Designing a minibinder against a DUF4154 domain-containing protein

The surface that the binder covers on this target, a DUF4154 domain-containing protein from Methylococcaceae, is mostly helical, with strand and loop segments alongside. It mixes aromatic and aliphatic side chains with several arginines and a lysine. All structures and outcomes described here are computed, with binding judged from predicted complexes and never measured.

Target sequence: MHTKQVLCFLAKTVMVLSMILQPSYALDQRELTIKAAYLFRFSLFAEWPETSLKSVDMVFCIAGDEKITQILKDVLKGRQRNQQAITVTKVKPKDDLSICHLLYIPQTSALTEHFLNAVQNRPILTVGESDVFLHQDGMIYLFKKDNRIRFAINQDAAQLANLNLRAQLLKLAEQP

Starting binder sequence: MSEEEEFAEELLERFKEIVKMALQHEDMTEEDAEFLKEWAELFLELIKDPEIRKKYEKKFDELIEEYVEKIKKKKQ

The binder has 76 residues and meets the target through its first two helices and the loop between them. Helix 1 runs from the target's Arg30 and Ile34 toward Leu172, the loop passes the target's Lys171, and helix 2 lies against the target's Ala37, Tyr38 and Arg41. Every mutation is in the binder, and each variant is built from and compared with the current lead, initially the starting design.

1. Basically, E10W/D32Y pushes predicted binding downward. In the current lead, Glu10 on helix 1 forms a salt bridge with the target's Arg30 and rests against its Ile34, while Asp32 on helix 2 pairs with the target's Lys171. The variant yields no reliable model of the complex, so its contacts cannot be read. Replacing two acids with bulky, neutral rings plausibly sacrifices both ion pairs, but the mutations cannot be judged separately. The starting design remains the current lead.

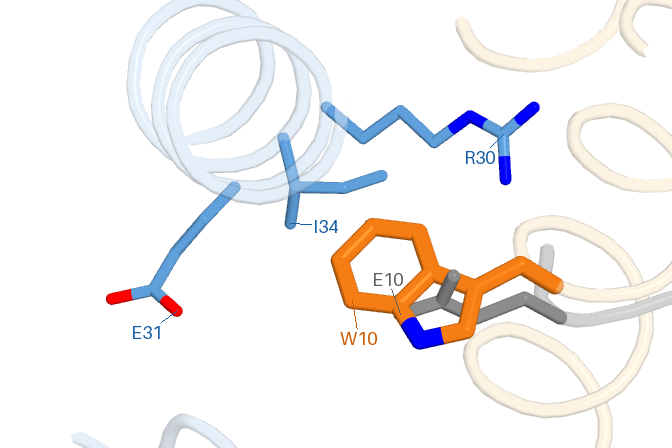
Position 10 in E10W is shown with the target's Arg30, Glu31 and Ile34, with the old side chain gray, the new one orange and target residues blue, as in all close-ups. Throughout, dashed lines are the polar contacts of just the one model drawn; only those that persist from model to model count as bonds in the text.

2. Under H25E, predicted binding to the target is essentially unaffected. His25, in the binder's loop, lies against the target's Lys171 and hydrogen-bonds to its backbone. Glu25 keeps the side-by-side contact but loses the hydrogen bond, and it forms no salt bridge despite its charge. That hydrogen bond therefore seems to contribute little, and His25 is kept.

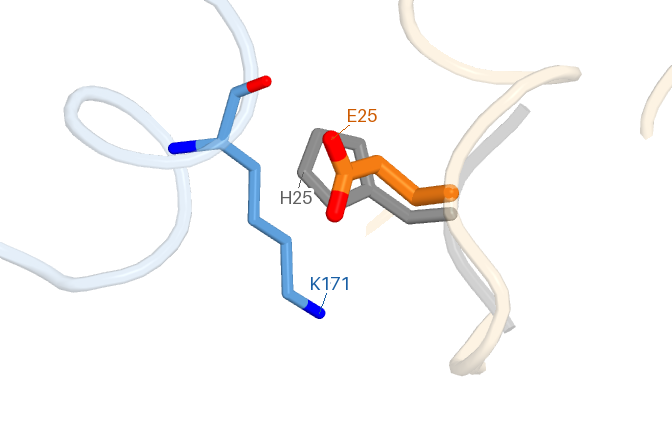
H25E is shown beside the target's Lys171.

3. Should I18L be adopted, the target is expected to be held much more tightly. Ile18 on helix 1 touches the target's Leu172, and so does Leu18. The differences appear elsewhere: the binder's Phe35 gains packing and a backbone hydrogen bond with the target's Arg41, while the binder's Glu17 comes near the like-charged Glu174 of the target. Leucine branches farther from the backbone than isoleucine and suits a helix better, so it may let both helices settle more closely, although the contacts at position 18 do not themselves explain the gain. This variant becomes the current lead.

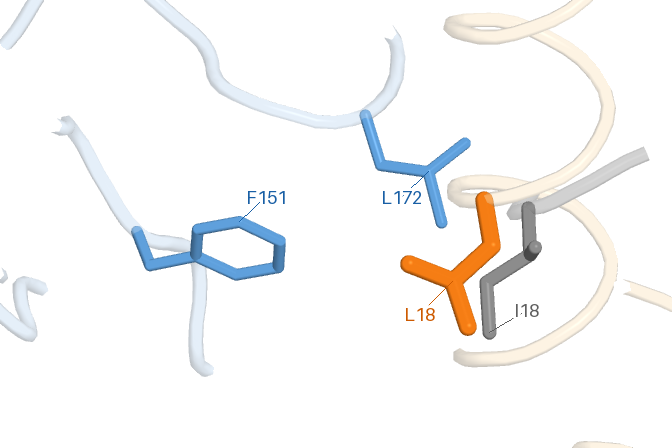
I18L is shown with the target's Phe151 and Leu172.

4. With D32E/F35Y installed, the binder is predicted to prove an inferior binder. On helix 2, Glu32 preserves the salt bridge that Asp32 makes with the target's Lys171 and also reaches its Gln168. Phe35 nestles among the target's Arg41, Phe45, Gln168, Leu169 and Leu172. Tyr35 adds a hydrogen bond to the target's Arg166 but no longer packs against Arg41 or either leucine. The binder's Leu36 also leaves the target's Leu172, although its Trp39 gains the target's Phe45. The lost nonpolar contact may outweigh the new hydrogen bond, but neither mutation is isolated, and neither is kept.

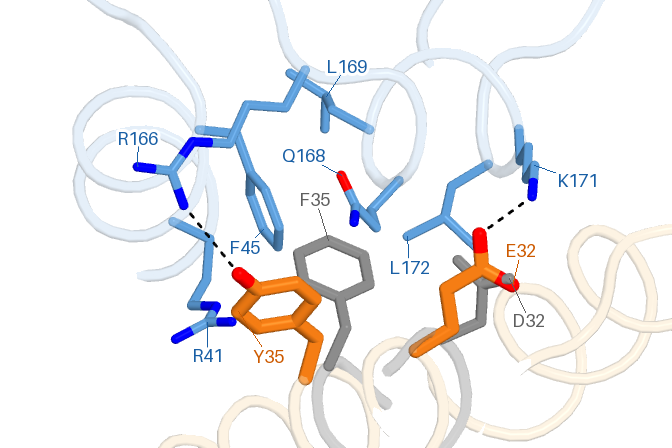
D32E/F35Y is shown with the target's Arg41, Phe45, Arg166, Gln168, Leu169, Lys171 and Leu172.

5. The D32T variant is built from the current lead and is modelled as much the weaker binder. Asp32 both touches the target's Lys171 and pairs with its charge, whereas Thr32 offers it only a hydrogen bond. Farther away, the binder's Glu10 loses its salt bridge with the target's Arg30, and its Phe35 loses the backbone hydrogen bond to the target's Arg41. New contacts from the binder's Glu3 and Glu31 do not compensate. A neutral hydroxyl appears to be a poor substitute for a carboxylate here, and Asp32 stays.

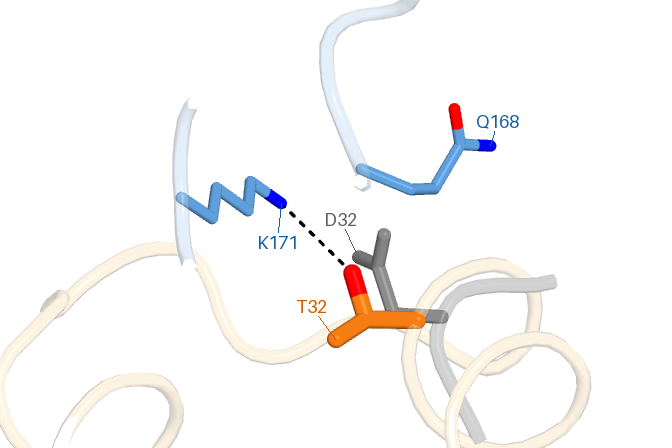
D32T is shown with the target's Gln168 and Lys171.

6. Basically, L42Q lowers the computed strength of binding. Leu42 on helix 2 sits against the target's Ala37, Phe40 and Arg41. Gln42 retains these neighbors and adds hydrogen bonds to Arg41 and the backbone of Ala37. However, the binder's Phe35 loses its hold on the target's Arg41, and the binder trades a salt bridge from Glu6 to the target's Arg30 for one from Glu31 to the target's Arg166. An amide must shed water to enter a largely nonpolar site, and its new hydrogen bonds may not repay that cost. Leu42 is retained.

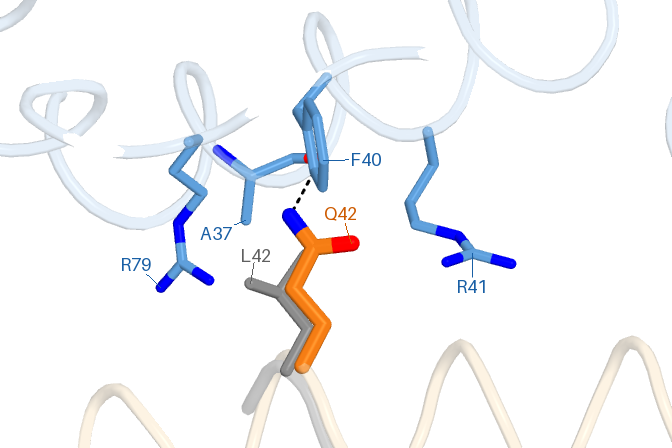
L42Q is shown with the target's Ala37, Phe40, Arg41 and Arg79.

7. Under D32N, predicted binding to the target is far worse. Asparagine is nearly the same shape as aspartate but uncharged, and Asn32 merely grazes the target's Gln168 and Lys171. The salt bridge is gone, as is the backbone hydrogen bond from the binder's Asp27 to that lysine. The binder's Phe35 also releases the target's Arg41, which takes a backbone hydrogen bond from the binder's Glu38 instead. Together with D32T, this suggests that the negative charge at position 32 anchors this end of the interface. The current lead is unchanged.

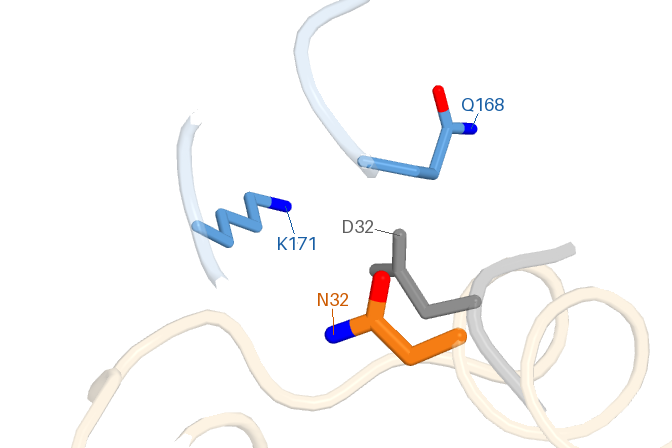
D32N is shown with the target's Gln168 and Lys171.

8. Should E10L/L18Y be adopted, the target is predicted to be held much more weakly. On helix 1, Leu10 touches the target's Arg30 but cannot replace the salt bridge of Glu10. Tyr18 reaches beyond the target's Leu172 to Phe151 and Tyr38, hydrogen-bonding to the latter. Meanwhile the binder's Arg14 leaves the target's Arg148 and Ile149 to pair with its Glu174, and the binder's Glu17 leaves the target's Arg150. The lost ion pair, a ring that displaces helix 1 from the strand, or both could be responsible. Neither mutation is carried forward.

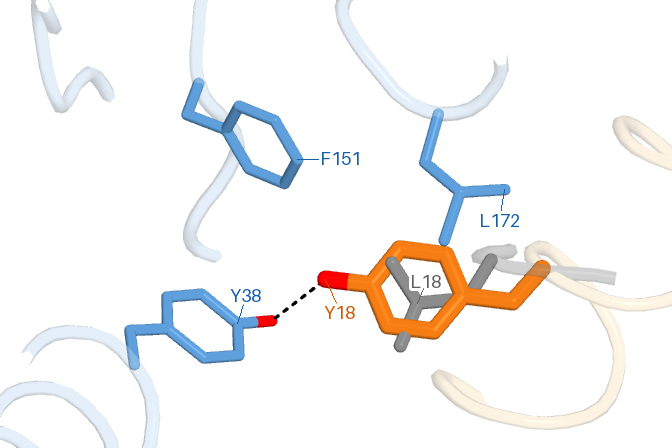
Position 18 in L18Y is shown with the target's Tyr38, Phe151 and Leu172.

9. With F43L installed, the design is expected to prove a greatly inferior binder. The ring of Phe43 on helix 2 covers the target's Ala37 and Tyr38, whereas the smaller Leu43 only brushes Tyr38. The binder's Phe35 again lets go of the target's Arg41, and its Asp27 loses a salt bridge with the target's Lys171. Leucine is hydrophobic too, but it seems to lack the reach and flat face needed to fill this space. Phe43 stays.

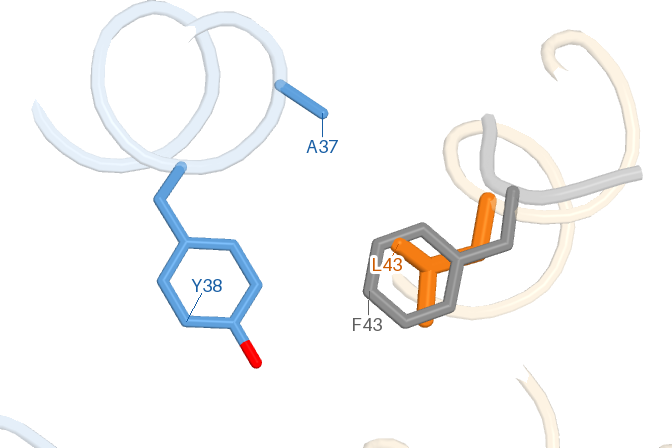
F43L is shown with the target's Ala37 and Tyr38.

10. The W39L variant, made from the current lead, is computed to be by far the weaker binder. Trp39 on helix 2 lies at the center of the interface, among the target's Tyr38, Arg41, Phe151 and Leu172. With Leu39, no dependable binding arrangement emerges. The broad indole ring bridges separate segments of the target, and leucine probably cannot span the same gap. Trp39 is kept.

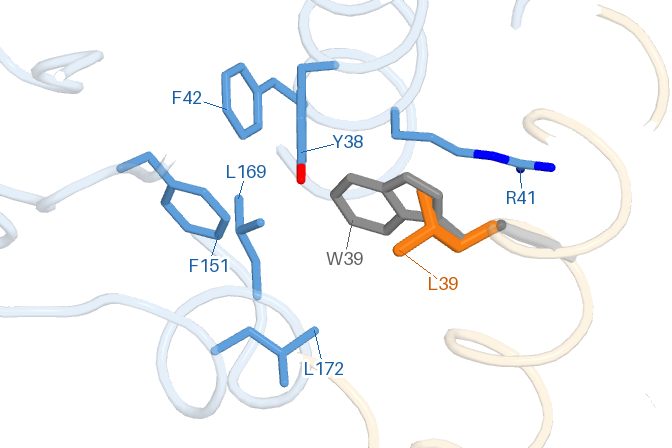
W39L is shown with the target's Tyr38, Arg41, Phe42, Phe151, Leu169 and Leu172.

11. Basically, E10K pushes predicted binding sharply downward. Lys10 gives up the contacts of Glu10 with the target's Arg30 and Ile34 and makes only a glancing contact with its Asn147. Interactions shift along helix 1: the binder's Glu4 replaces Glu6 as a partner of the target's Arg30, its Phe7 leaves the target's Thr33, and its Arg14 moves from the target's Ile149 toward Arg150 and Glu174. This single mutation supports the inference that position 10 needs an acid facing Arg30, as fits both earlier double mutants at this site. Glu10 remains.

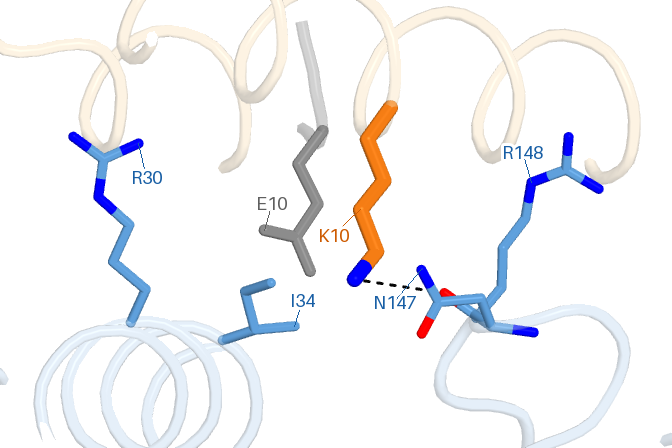
E10K is shown with the target's Arg30, Ile34, Asn147 and Arg148.

12. Under M21Q, modelled binding is about the same. Met21 on helix 1 lies against the target's Leu172 and Glu174, and Gln21 does likewise. The two side chains have similar reach, and this partly polar edge of the site appears to accept either. With no clear gain, Met21 is retained.

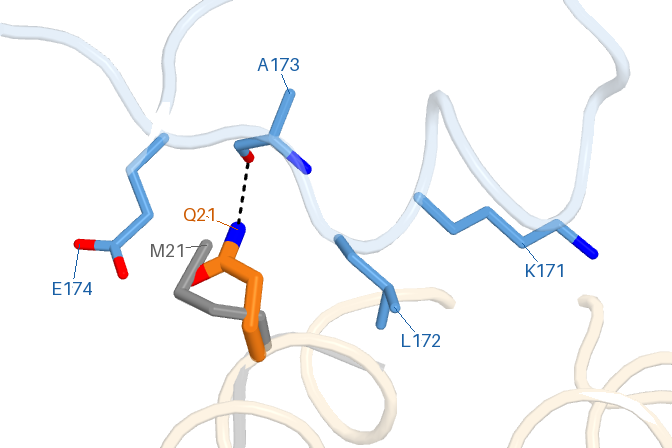
M21Q is shown with the target's Lys171, Leu172, Ala173 and Glu174.

13. Should R14I be adopted, the target is expected to be held far more weakly. Arg14 extends from helix 1 to the target's Ile34, Arg148 and Ile149. The Ile14 variant gives no trustworthy placement on the target, so there are no new contacts to examine. A short, branched, wholly nonpolar side chain may be unsuited to a position that faces the polar backbone of a strand. The current lead stands.

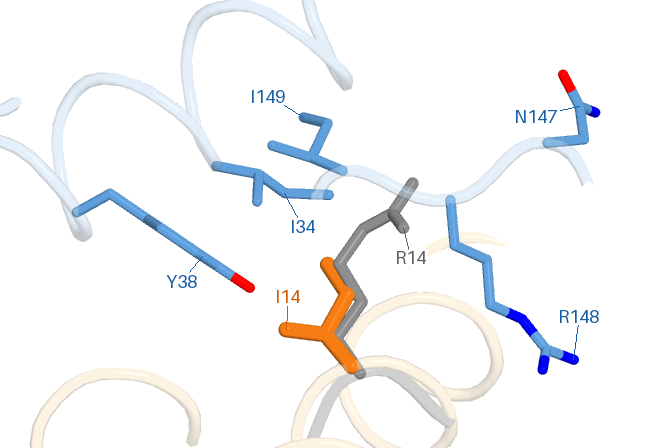
R14I is shown with the target's Ile34, Tyr38, Asn147, Arg148 and Ile149, with the variant laid onto the earlier design's pose.

14. With E41A/I64V installed, the design is predicted to prove a superior binder. The binder's position 41 is on helix 2 and its position 64 on helix 3, and neither touches the target consistently before or after mutation. The contacts therefore do not explain the improvement. An effect on the binder's own fold is possible, since alanine favors helices, but neither mutation can be credited alone. Both enter the current lead.

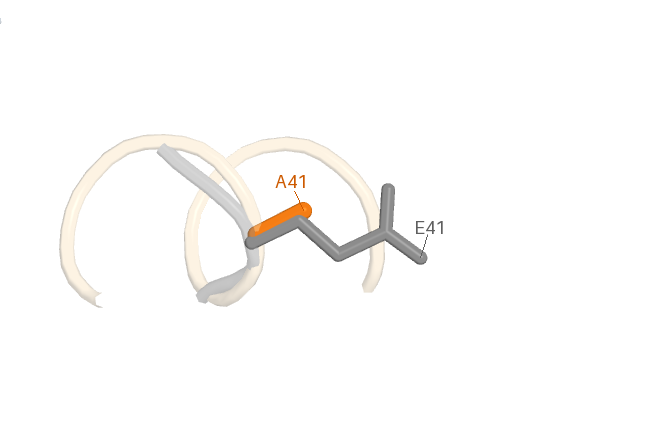
E41A is shown with no target residue close enough to be drawn.

15. The R14Q variant is built from the current lead and is predicted to be the stronger binder. Arg14 rests against the target's Ile34, Arg148 and Ile149 without hydrogen-bonding to them. Gln14 packs against the target's Tyr38 and Ile149 and hydrogen-bonds to both Tyr38 and the backbone of Ile149. The binder's Leu18 gains contact with the target's Tyr38, although its Trp39 leaves the target's Phe151 and its Lys20 approaches the like-charged Arg150 of the target. The amide probably succeeds by satisfying polar groups that isoleucine cannot, while also removing a positive charge beside Arg148. R14Q is carried forward.

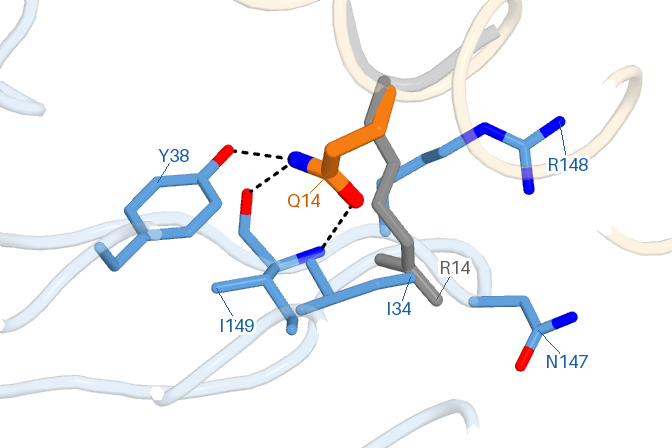
R14Q is shown with the target's Ile34, Tyr38, Asn147, Arg148 and Ile149.

16. Basically, E3N leaves predicted binding where it is. Near the start of helix 1, Glu3 has only a fleeting contact with the target's Arg30, and the same is true of Asn3. Charge seems to matter little at this fringe of the interface, unlike at position 10. Glu3 is kept.

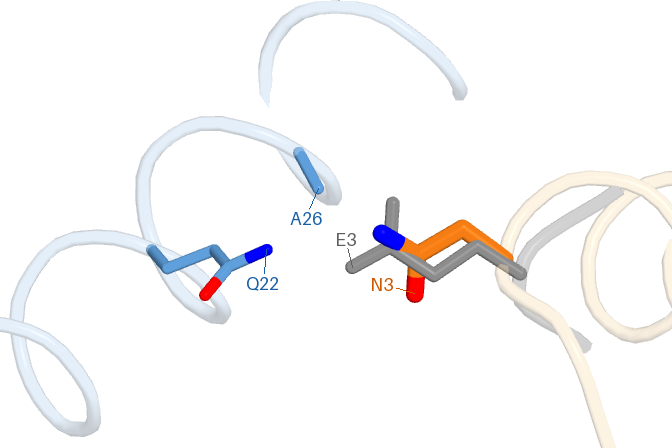
E3N is shown with the target's Gln22 and Ala26.

17. Under W39K, computed binding to the target is much worse. In the current lead, Trp39 fits among the target's Tyr38, Arg41, Leu169 and Leu172. With Lys39 the binder docks differently, and the lysine touches the target's Ile34 and hydrogen-bonds to its Tyr38. A slender, charged side chain is presumably unable to fill a nonpolar hollow bordered by arginine, and as with leucine, the missing ring seems decisive. The mutation is not kept.

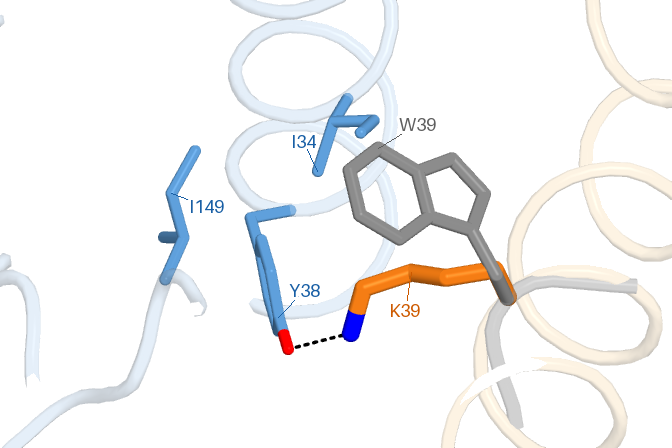
W39K is shown with the target's Ile34, Tyr38 and Ile149, with the old binder laid onto the new pose.

18. Should Q14E/W39L be adopted, the target is predicted to be held much more weakly. Glu14 preserves the hydrogen bonds of Gln14 to the target's Tyr38 and Ile149 backbone, and it packs against Ile34, Arg148 and Ile149. Leu39 keeps the target's Arg41 but loses Tyr38, Leu169 and Leu172. The binder's Lys20 is no longer close to the target's Arg150, yet this relief does not rescue the variant. Since W39L alone is strongly unfavorable in an earlier background, it is the likelier cause, and the effect of Q14E remains unresolved. Neither mutation is kept.

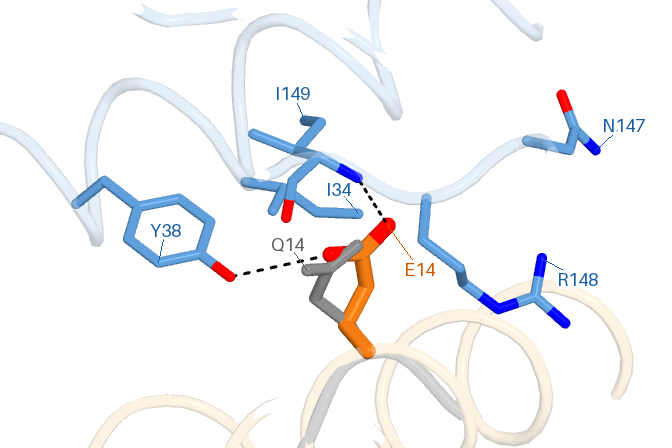
Position 14 in Q14E is shown with the target's Ile34, Tyr38, Asn147, Arg148 and Ile149.

The best design overall is variant 15, which carries R14Q/I18L/E41A/I64V. Its interface is modelled with confidence, and it is predicted to bind far better than the starting design.

Final binder sequence: MSEEEEFAEELLEQFKELVKMALQHEDMTEEDAEFLKEWAALFLELIKDPEIRKKYEKKFDELVEEYVEKIKKKKQ

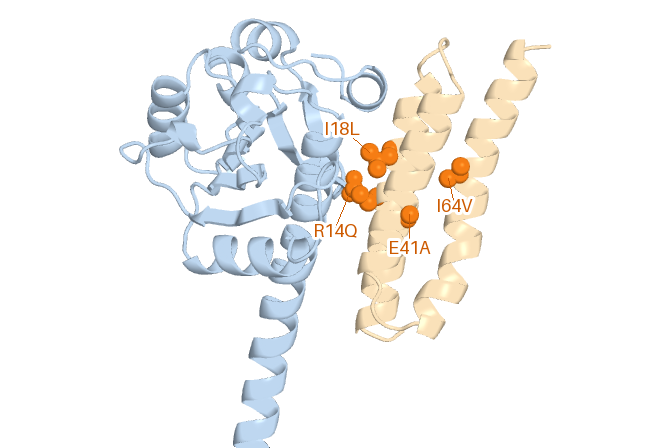
The whole final complex is shown with the target pale blue, the binder pale orange and the side chains that differ from the start as orange spheres.

For this target, the predictions favor a nonpolar center with large aromatic side chains. The binder's Trp39 fills the space between the target's Tyr38, Arg41, Leu169 and Leu172, and its Phe43 covers the target's Ala37 and Tyr38. Leucine is preferred to isoleucine at binder position 18 and to glutamine at position 42. The binder's Phe35 also appears worth preserving, although it is changed only in a double mutant.

Around this center, the predictions favor acids at binder positions 10 and 32, paired with the target's Arg30 and Lys171, and glutamine at position 14, hydrogen-bonded to the target's Tyr38 and strand backbone. Binder positions 3, 21 and 25 tolerate the polar replacements tried, and Ala41 and Val64 are favored as a pair despite lying outside the interface. The changes to avoid are shrinking the central rings, neutralizing or reversing the anchoring acids, putting isoleucine at position 14, and trading nonpolar packing for extra hydrogen bonds.